Interviewer: The target is an FHA domain-containing protein from Actinomycetota: MLVDEGTDVHETGELALVGSLVCVECGYSISLSVSDELPRCPACGGSRFRRASMFESPTVDADAISPAAALPTWLDSVRKQLEPGDQSVAFEYEGEPVVVSLEEGWTRIGRSGSADIQLDDATVSRRHALIIRTPDDDLRALDDRSLNGLFVNGERVEWAPLVDGDELEIGCYRLYVLES

The starting antibody Fv, numbered sequentially along each chain, is: VH: DVQLQESGPSLVKPSQTLSLTCSVTGDSVSRNMWSWIRKFPGNRLEYMGYVTPSDLTGYNPSLKSRISITRDTSKNQYYLDLNSVTTEDTATYYCANFFIEYWGQGTLVTVSA VL: DIVLTQSPATLSVTPGNSVSLSCRASQSVRKYLHWYQQKSHESPRLLIKAADKLESGIPSRFSGSGSGTDFTLSINSVETEDFGMYFCQQDYQILATFGGGTKLEIK

The predicted pose of the binder on its target:
């Protein structure tokens, strides 16, 4: 650890509040004029930053994004109820499974009331992700300028193919891709 | 069936902006992702960029400072603007859907003084 | 940036013979590699998607294989309408890239 404040190192893709951050590898400063995801360092490509000590800023809590865990027990029950050819995402809301069918074209996921899948939580960006279904039922996920990132099977992505059983992490939500 | 049609000038002078329109029928510009692709003399294809339903764009890094892709969903059209063209931008320009399943007919644009 | 290298650059064939065209990716694209044909004065036409899935309306003499970095387009019993350019394309990354093409021509 190159910084003396231990827990205040910020990584690329992490939500950061306005202010200045300094790359821990090369010392390059970036300034955020609005809350945004940290980029890779433009100078060296490094992924780690520290605050420039102007004001203490909160980091996005990594614990709000659950680590990969065993599949939910309800998933098998939902899977058995799908009709042949269904492509869906499933997630838990207030202890109950929610299943949303994916239509051909694109599906918006985000906190916004205009999203096709609305995930109403502060950890979810208003425009968070897109799922795209082709006429041939190919599925892809795209990060739609999210602050906390889009993760597929535990890895942060900007763009990824999706297959049956994949887990999307969007803020505090976990969505499971189901194909029958 | 989805059909795409490019329109715009066939001749553009160096340093000007090349502006092309793609008219889409059989699908909604607002509902899908759309692309521009060009083919140079000598048969080299270059992916230029895309636009999404949320107006997120992605551009080939070689064009990033010069390219803009926009949409007008009321006309079911999307557009290419390529600034500060040189003779090296002479190519056949295609619109296509994002997954490059449907192509326009292509329009040859010559950049010449 | 994923570079797609096609070989050979030109392939001369007598109609009725079979050919294979190669596409090699600089890093794995899994099965997200697609093949296009472009004849003179036409737009490109999708032949094969996802390495081996034949597009609707494409003759069964066309087939694709491979995954990861090495891909092959095969044409059994080449017909005269098959002559033209062939391109591979990947969309494993969001910005697609194309191979340099193989010209299939009459011997």
């Amino acid at each position: 650890m190159l910084v003396d404040e231990g827990t205040d190192v910020h990584e690329t893709g992490e939500l950061a509040l306005v202010g200045s951050l300094v790359c821990v590898e090369c010392g390059y400063s970036i300034s955020l004029s609005v809350s945004d995801e940290l980029p890779r360092c433009p100078a060296c490509g490094g992924s780690r930053f520290r605050r420039a000590s102007m004001f203490e800023s909160p980091t996005v809590d990594a614990d709000a994004i659950s680590p990969a865990a065993a599949l939910p027990t309800w998933l098998d029950s939902v899977r058995k109820q799908l009709e042949p050819g269904d492509q869906s995402v499933a997630f838990e809301y207030e202890g109950e499974p929610v299943v949303v069918s994916l239509e051909e074209g694109w599906t918006r996921i985000g906190r916004s009331g205009s999203a096709d899948i609305q995930l109403d939580d502060a950890t979810v960006s208003r425009r968070h992700a897109l799922i795209i279904r082709t006429p041939d039922d190919d599925l892809r996920a795209l990060d739609d300028r999210s602050l906390n990132g889009l993760f597929v099977n535990g890895e942060r992505v900007e763009w990824a193919p999706l297959v049956d059983g994949d887990e999307l992490e969007i803020g505090c939500y976990r969505l499971y891709v189901l194909e029958s | 069936d989805v059909q795409l049609q490019e329109s715009g000038p066939s001749l553009v002078k160096p340093s000007q902006t090349l502006s092309l329109t793609c008219s889409v029928t059989g699908d909604s510009v607002s509902r899908n992702m759309w692309s521009w692709i060009r083919k140079f003399p000598g048969n080299r294809l270059e992916y230029m960029g895309y636009v999404t339903p949320s107006d997120l764009t992605g551009y080939n890094p070689s064009l990033k400072s010069r390219i803009s892709i926009t949409r007008d969903t009321s006309k079911n059209q999307y557009y290419l603007d390529l600034n500060s063209v040189t003779t090296e931008d002479t190519a056949t320009y295609y619109c296509a859907n994002f997954f490059i399943e449907y192509w326009g007919q292509g329009t040859l644009v010559t950049v010449s003084a | 940036d994923i570079v797609l290298t096609q070989s050979p650059a030109t392939l001369s064939v007598t109609p009725g013979n079979s050919v294979s065209l190669s596409c090699r990716a600089s890093q794995s694209v899994r099965k997200y590699l697609h093949w296009y044909q472009q004849k003179s004065h036409e737009s490109p036409r999708l032949l094969i998607k996802a390495a081996d899935k034949l597009e609707s309306g494409i003759p069964s003499r066309f087939s694709g294989s491979g995954s990861g970095t090495d891909f092959t387009l095969s044409i059994n019993s080449v017909e005269t309408e098959d002559f033209g350019m062939y391109f591979c394309q990947q969309d494993y990354q969001i910005l697609a890239t194309f191979g340099g093409g193989t010209k299939l021509e009459i011997k």

Designer: Every structure and binding outcome here comes from computed prediction rather than measurement.

Interviewer: What happens with heavy Phe98Tyr/light Ile94Val?

Designer: The pair is predicted to be advantageous and becomes the current lead. Both CDR3 residues stay against target Trp159, while the shorter valine gives up target Leu142. Tyrosine keeps the ring and adds a hydroxyl, but the contacts don't explain the gain.

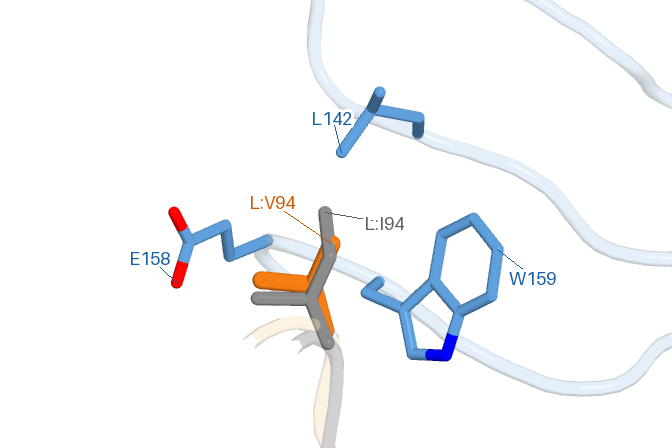
Light Ile94Val near target Leu142, Glu158 and Trp159, with the old side chain gray, the new one orange and target residues blue. Throughout, dashed lines are the polar contacts of just the one model drawn; the discussion ignores those that don't recur across predictions.

Interviewer: And heavy Asn32Asp/Pro53Phe?

Designer: This is expected to be a weaker binder. Phenylalanine in CDR-H2 extends proline's contact with target Trp106 to Arg108 and Leu130. Aspartate in CDR-H1 brushes target Trp106, as asparagine does, and also Ile132. A charge beside those nonpolar side chains may outweigh the added packing.

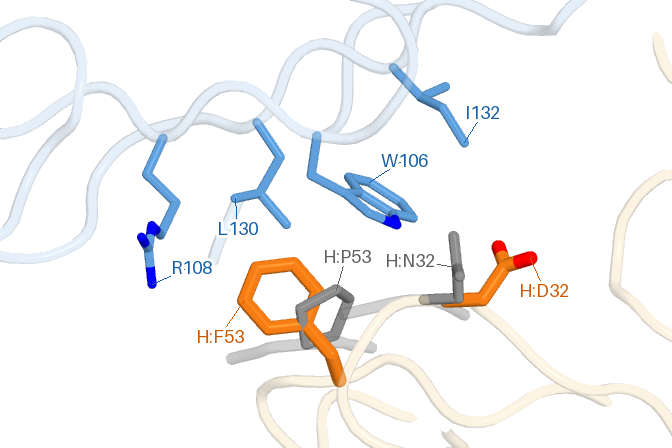
Heavy Pro53Phe/Asn32Asp with target Trp106, Arg108, Leu130 and Ile132.

Interviewer: How about light Arg30Leu/Tyr92Phe?

Designer: They are predicted to be tolerated, with little change, so the lead stays. Position 30 loses a glancing contact with target Pro161. Position 92 leaves that proline too and only grazes target Trp159. Neither the arginine nor the tyrosine's hydroxyl seems essential.

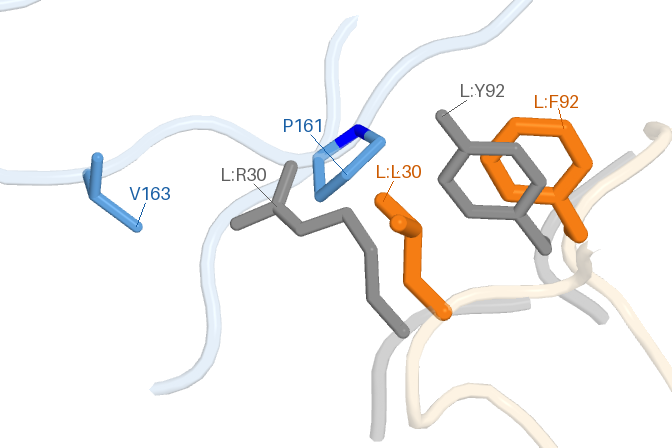
Light Tyr92Phe/Arg30Leu with target Pro161 and Val163.

Interviewer: What about heavy Met33Phe/light Val94Glu?

Designer: Expect a much weaker binder. Phenylalanine keeps target Trp106 and adds Ile132, while glutamate stays against target Trp159. Elsewhere contacts shift: heavy Tyr98 loses target Trp159, heavy Phe99 trades target Arg140 for Pro135, and heavy Ser54 loses a hydrogen bond to target Arg145. Either the rigid ring or the new charge could be unsettling the fit.

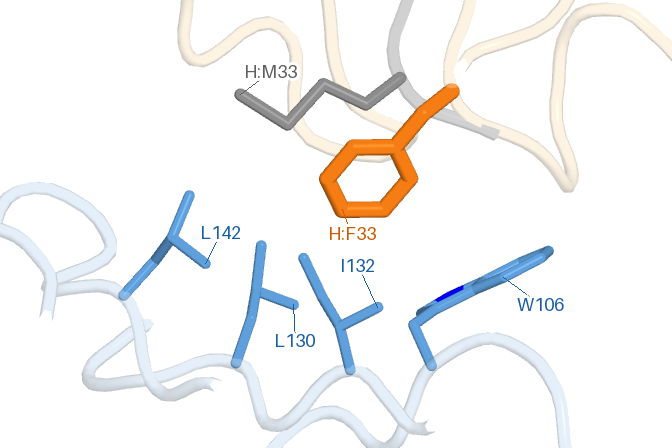
Heavy Met33Phe with target Trp106, Leu130, Ile132 and Leu142.

Interviewer: Where does heavy Phe99Leu/light Val94Pro land?

Designer: It is predicted to be severely damaging. Heavy Phe99, in CDR-H3, spans target Ile132, Thr134, Arg140 and Trp159, whereas leucine reaches only Thr134. Light Pro94 still meets target Trp159. Losing the broad aromatic face is the likelier cause, though proline may also constrain its loop.

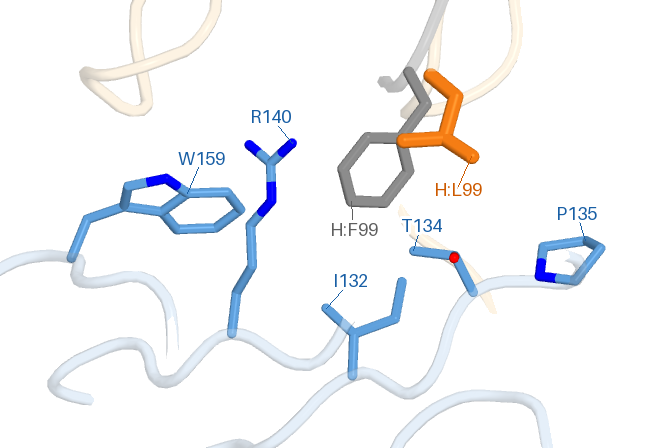
Heavy Phe99Leu with target Ile132, Thr134, Arg140 and Trp159.

Interviewer: And heavy Pro53Thr/light Tyr32Asp?

Designer: A far weaker binder is expected. Threonine retains proline's contact with target Trp106. In CDR-L1, tyrosine rests against target Arg140 and Pro161; aspartate replaces that with a salt bridge to Arg140, and light Tyr92 also loses the proline. Charge pairing seems a poor substitute for the ring's coverage.

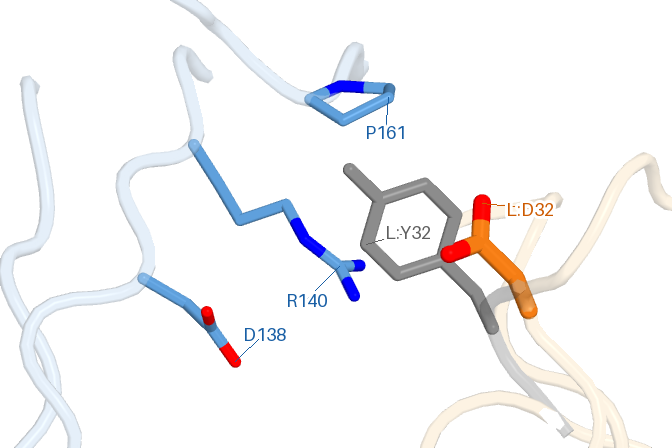
Light Tyr32Asp with target Asp138, Arg140 and Pro161.

Interviewer: What does heavy Ser54Arg/Phe99Glu do?

Designer: It is predicted to be very damaging, and the complex cannot be modelled reliably. In the lead, heavy Ser54 hydrogen-bonds to target Asp144 and Arg145. Arginine might crowd that spot and repel Arg145, while glutamate would put a charge on the largely nonpolar surface that heavy Phe99 covers.

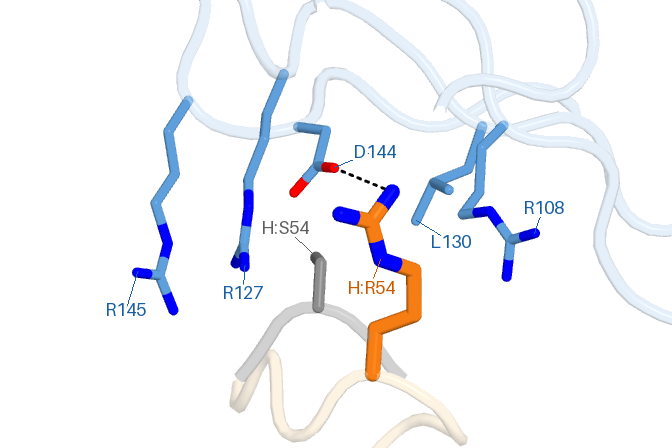
Heavy Ser54Arg with target Arg108, Arg127, Asp144 and Arg145.

Interviewer: How does heavy Pro53Phe/Ser54Asp/Ile100Leu/light Gln93Thr fare?

Designer: This variant is expected to be a stronger binder and takes over as the current lead. Heavy Phe53 again covers target Trp106, Arg108 and Leu130. Heavy Asp54 keeps the backbone hydrogen bond to target Arg145 and adds a salt bridge, although it sits near the like-charged target Asp144. Heavy position 100 remains without lasting contact, and light 93 still only skims target Trp159. The CDR-H2 changes plausibly drive the gain, but neither is isolated.

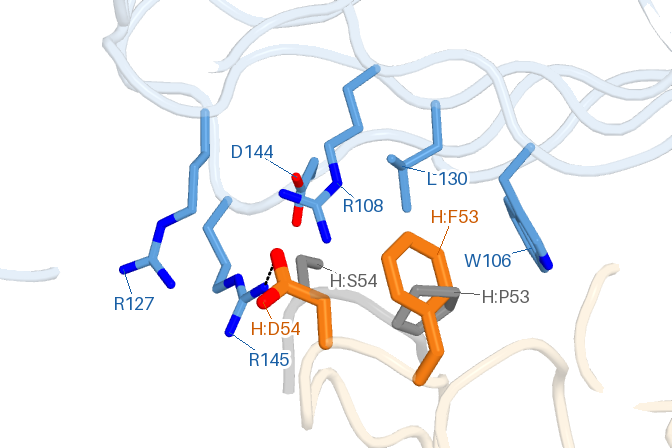
Heavy Ser54Asp/Pro53Phe with target Trp106, Arg108, Leu130, Asp144 and Arg145.

Interviewer: What of heavy Ser30Ala/Asn32Asp?

Designer: The pair is predicted to be damaging. Position 30 stays clear of the target and position 32 still grazes target Trp106, so the contacts explain little. Asn32Asp also appears in the earlier setback with Pro53Phe, which suggests that a negative charge is unwelcome here.

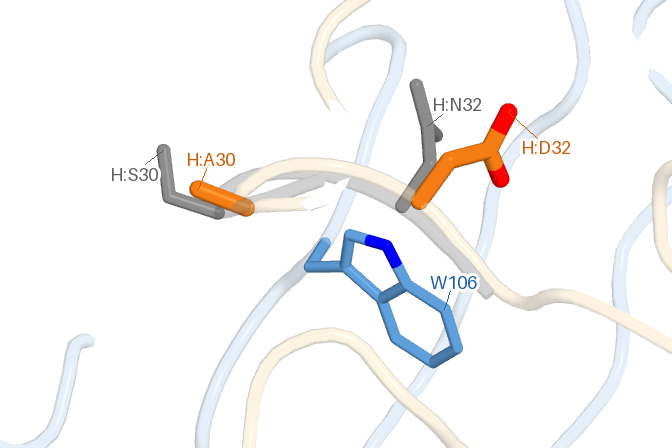
Heavy Asn32Asp/Ser30Ala with target Trp106.

Interviewer: And light Tyr32Ser/Tyr92Trp?

Designer: These are predicted to be highly damaging. Tryptophan keeps target Pro161 and adds a backbone hydrogen bond to target Trp159. Serine hydrogen-bonds to target Arg140 but gives up the tyrosine's packing there and at Pro161. Light Asp91 also loses its backbone bond to that arginine. Again, a small polar residue seems unable to replace the ring.

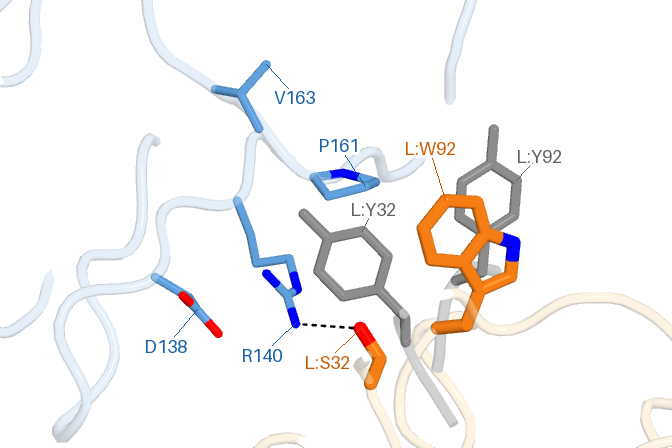
Light Tyr32Ser/Tyr92Trp with target Asp138, Arg140, Pro161 and Val163.

Interviewer: What comes of heavy Thr52Val/light Glu55Val?

Designer: They are predicted to be advantageous, making this the current lead. Light Glu55, in CDR-L2, lies near target Asp136, and valine removes that like-charge pairing without making a lasting contact. Heavy Val52 brushes target Leu130 as well as the Leu142 that threonine touches, and heavy Asn32 gains a hydrogen bond to target Trp106. Less repulsion and a better nonpolar match could both contribute.

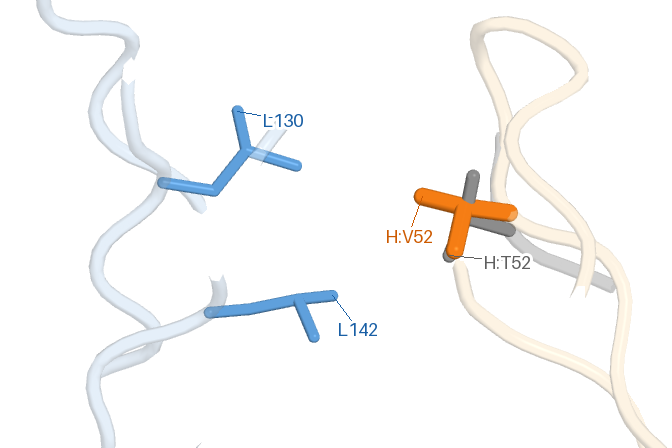
Heavy Thr52Val with target Leu130 and Leu142.

Interviewer: How about heavy Phe53Pro/Asp54Thr/Tyr98Phe/light Tyr32Asn?

Designer: That is expected to be a much weaker binder. Proline keeps only target Trp106. Threonine hydrogen-bonds to target Asp144 and Arg145 but forfeits the salt bridge. Heavy Phe98 still meets target Trp159, while light Asn32 scarcely reaches target Arg140 and Pro161. Reduced aromatic coverage on both chains probably contributes.

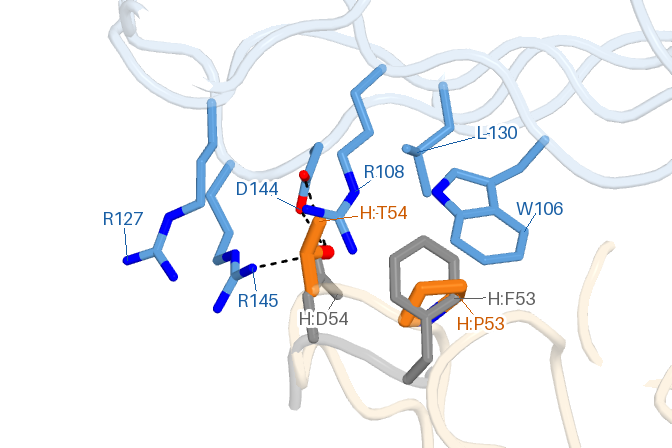
Heavy Asp54Thr/Phe53Pro with target Trp106, Arg108, Leu130, Asp144 and Arg145.

Interviewer: And heavy Tyr98Leu/Phe99Trp/light Lys49Asn/Asp91Glu?

Designer: The set is predicted to be severely damaging, with no dependable binding arrangement. In the lead, both heavy rings contact target Trp159, light framework Lys49 forms a salt bridge with target Asp136, and light Asp91 forms one with target Arg140. Tryptophan and glutamate may be too large, and asparagine lacks lysine's charge, but their effects cannot be separated.

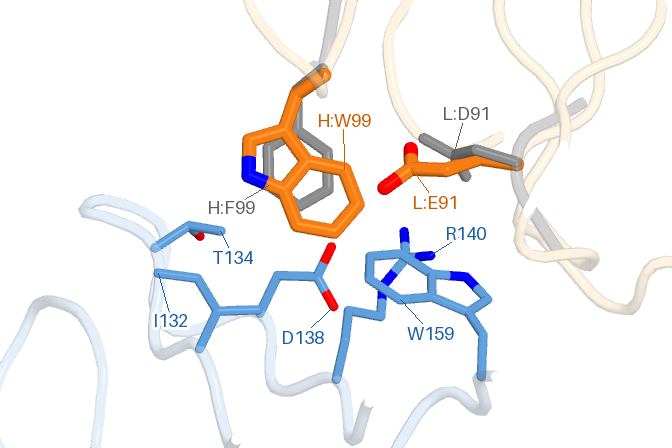
Heavy Phe99Trp/light Asp91Glu laid onto the earlier design's pose, with target Ile132, Thr134, Arg140 and Trp159.

Interviewer: What happens with heavy Asn32Leu/Met33Phe/Asp55Trp/light Val94Leu?

Designer: The expectation is a far weaker binder. Heavy Leu32 trades the hydrogen bond to target Trp106 for contact with Ile132, and Phe33 keeps methionine's partners. Heavy Trp55 reaches target Arg127 and forms a backbone bond to Arg145, which aspartate only grazes. Light Leu94 adds target Leu142. However, heavy Asp54 loses its salt bridge and backbone bond to target Arg145, so the added bulk may displace useful polar contacts.

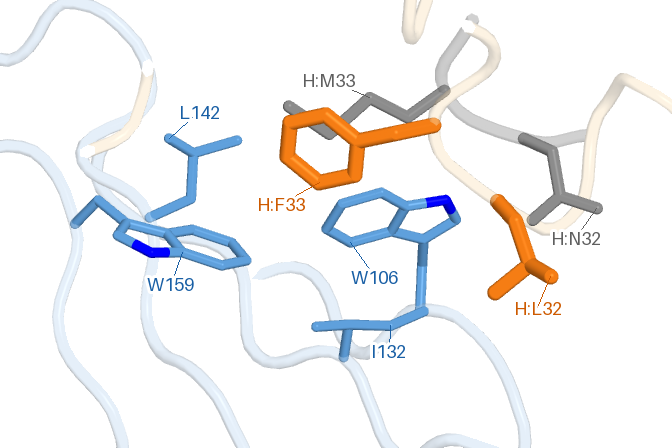
Heavy Met33Phe/Asn32Leu with target Trp106, Ile132, Leu142 and Trp159.

Interviewer: What about heavy Asn32Ile/Leu56Asp?

Designer: It is predicted to be very damaging, and its placement on the target is uncertain. Isoleucine's side chain cannot reproduce the hydrogen bond to target Trp106. Heavy Leu56 lies against target Leu142 and Arg145; aspartate would remove that nonpolar contact and bring another negative charge near target Asp143 and Asp144.

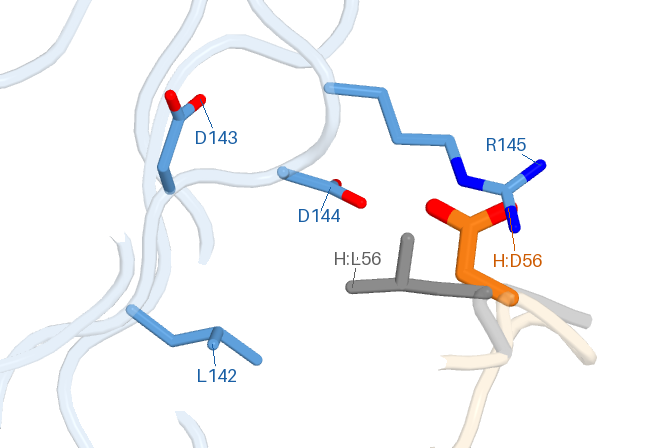
Heavy Leu56Asp with target Leu142, Asp143, Asp144 and Arg145.

Interviewer: And heavy Tyr98Glu/Phe99Met/light Tyr32Lys/Tyr92Ser?

Designer: A much weaker binder is expected, without a trustworthy model of the complex. The substitutions strip away rings that together cover target Ile132, Thr134, Arg140, Trp159 and Pro161. Flexible or polar replacements probably cannot fill that space, and lysine may repel target Arg140.

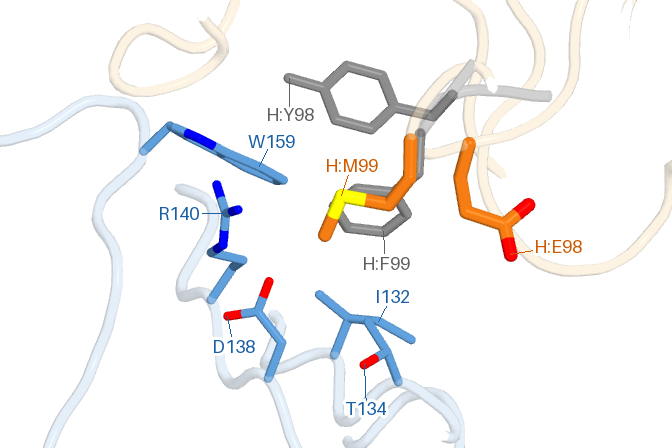
Heavy Phe99Met/Tyr98Glu laid onto the earlier design's pose, with target Ile132, Thr134, Arg140 and Trp159.

Interviewer: Which design comes out best overall?

Designer: The one carrying heavy Thr52Val/Pro53Phe/Ser54Asp/Phe98Tyr/Ile100Leu and light Glu55Val/Gln93Thr/Ile94Val. It has a confidently modelled interface and is expected to be a far stronger binder than the start.

Its sequence is: VH: DVQLQESGPSLVKPSQTLSLTCSVTGDSVSRNMWSWIRKFPGNRLEYMGYVVFDDLTGYNPSLKSRISITRDTSKNQYYLDLNSVTTEDTATYYCANYFLEYWGQGTLVTVSA VL: DIVLTQSPATLSVTPGNSVSLSCRASQSVRKYLHWYQQKSHESPRLLIKAADKLVSGIPSRFSGSGSGTDFTLSINSVETEDFGMYFCQQDYTVLATFGGGTKLEIK

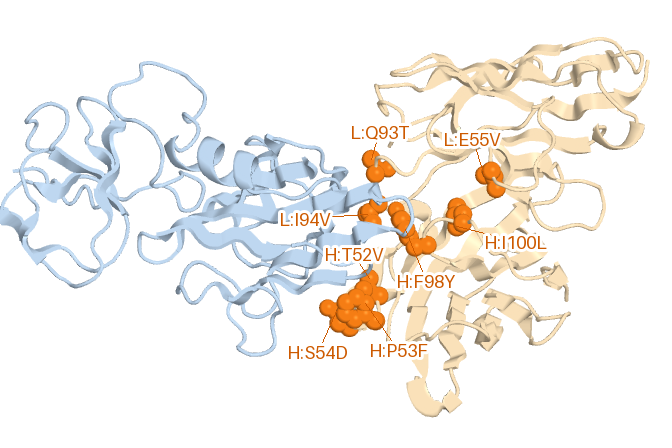
The whole final complex, with the target pale blue, the binder pale orange and side chains that differ from the start as orange spheres.

Interviewer: So what does this target want from a binder?

Designer: The predictions favor aromatic coverage of its strands: heavy Phe99 across target Ile132, Thr134, Arg140 and Trp159, heavy Tyr98 against Trp159, light Tyr32 over Arg140 and Pro161, and heavy Phe53 over Trp106, Arg108 and Leu130. Around those rings, they favor moderately sized nonpolar residues at heavy 33, 52 and 56 and light 94, with neutral, hydrogen-bonding asparagine at heavy 32.

They also favor matched charges, with heavy Asp54 facing target Arg145, light Asp91 facing target Arg140, and light Lys49 facing target Asp136 beside an uncharged light 55. They disfavor replacing heavy Phe99 or light Tyr32, adding charge against nonpolar patches, and adding bulk that displaces existing bonds. Because the substitutions come in groups, each single-position preference remains an inference.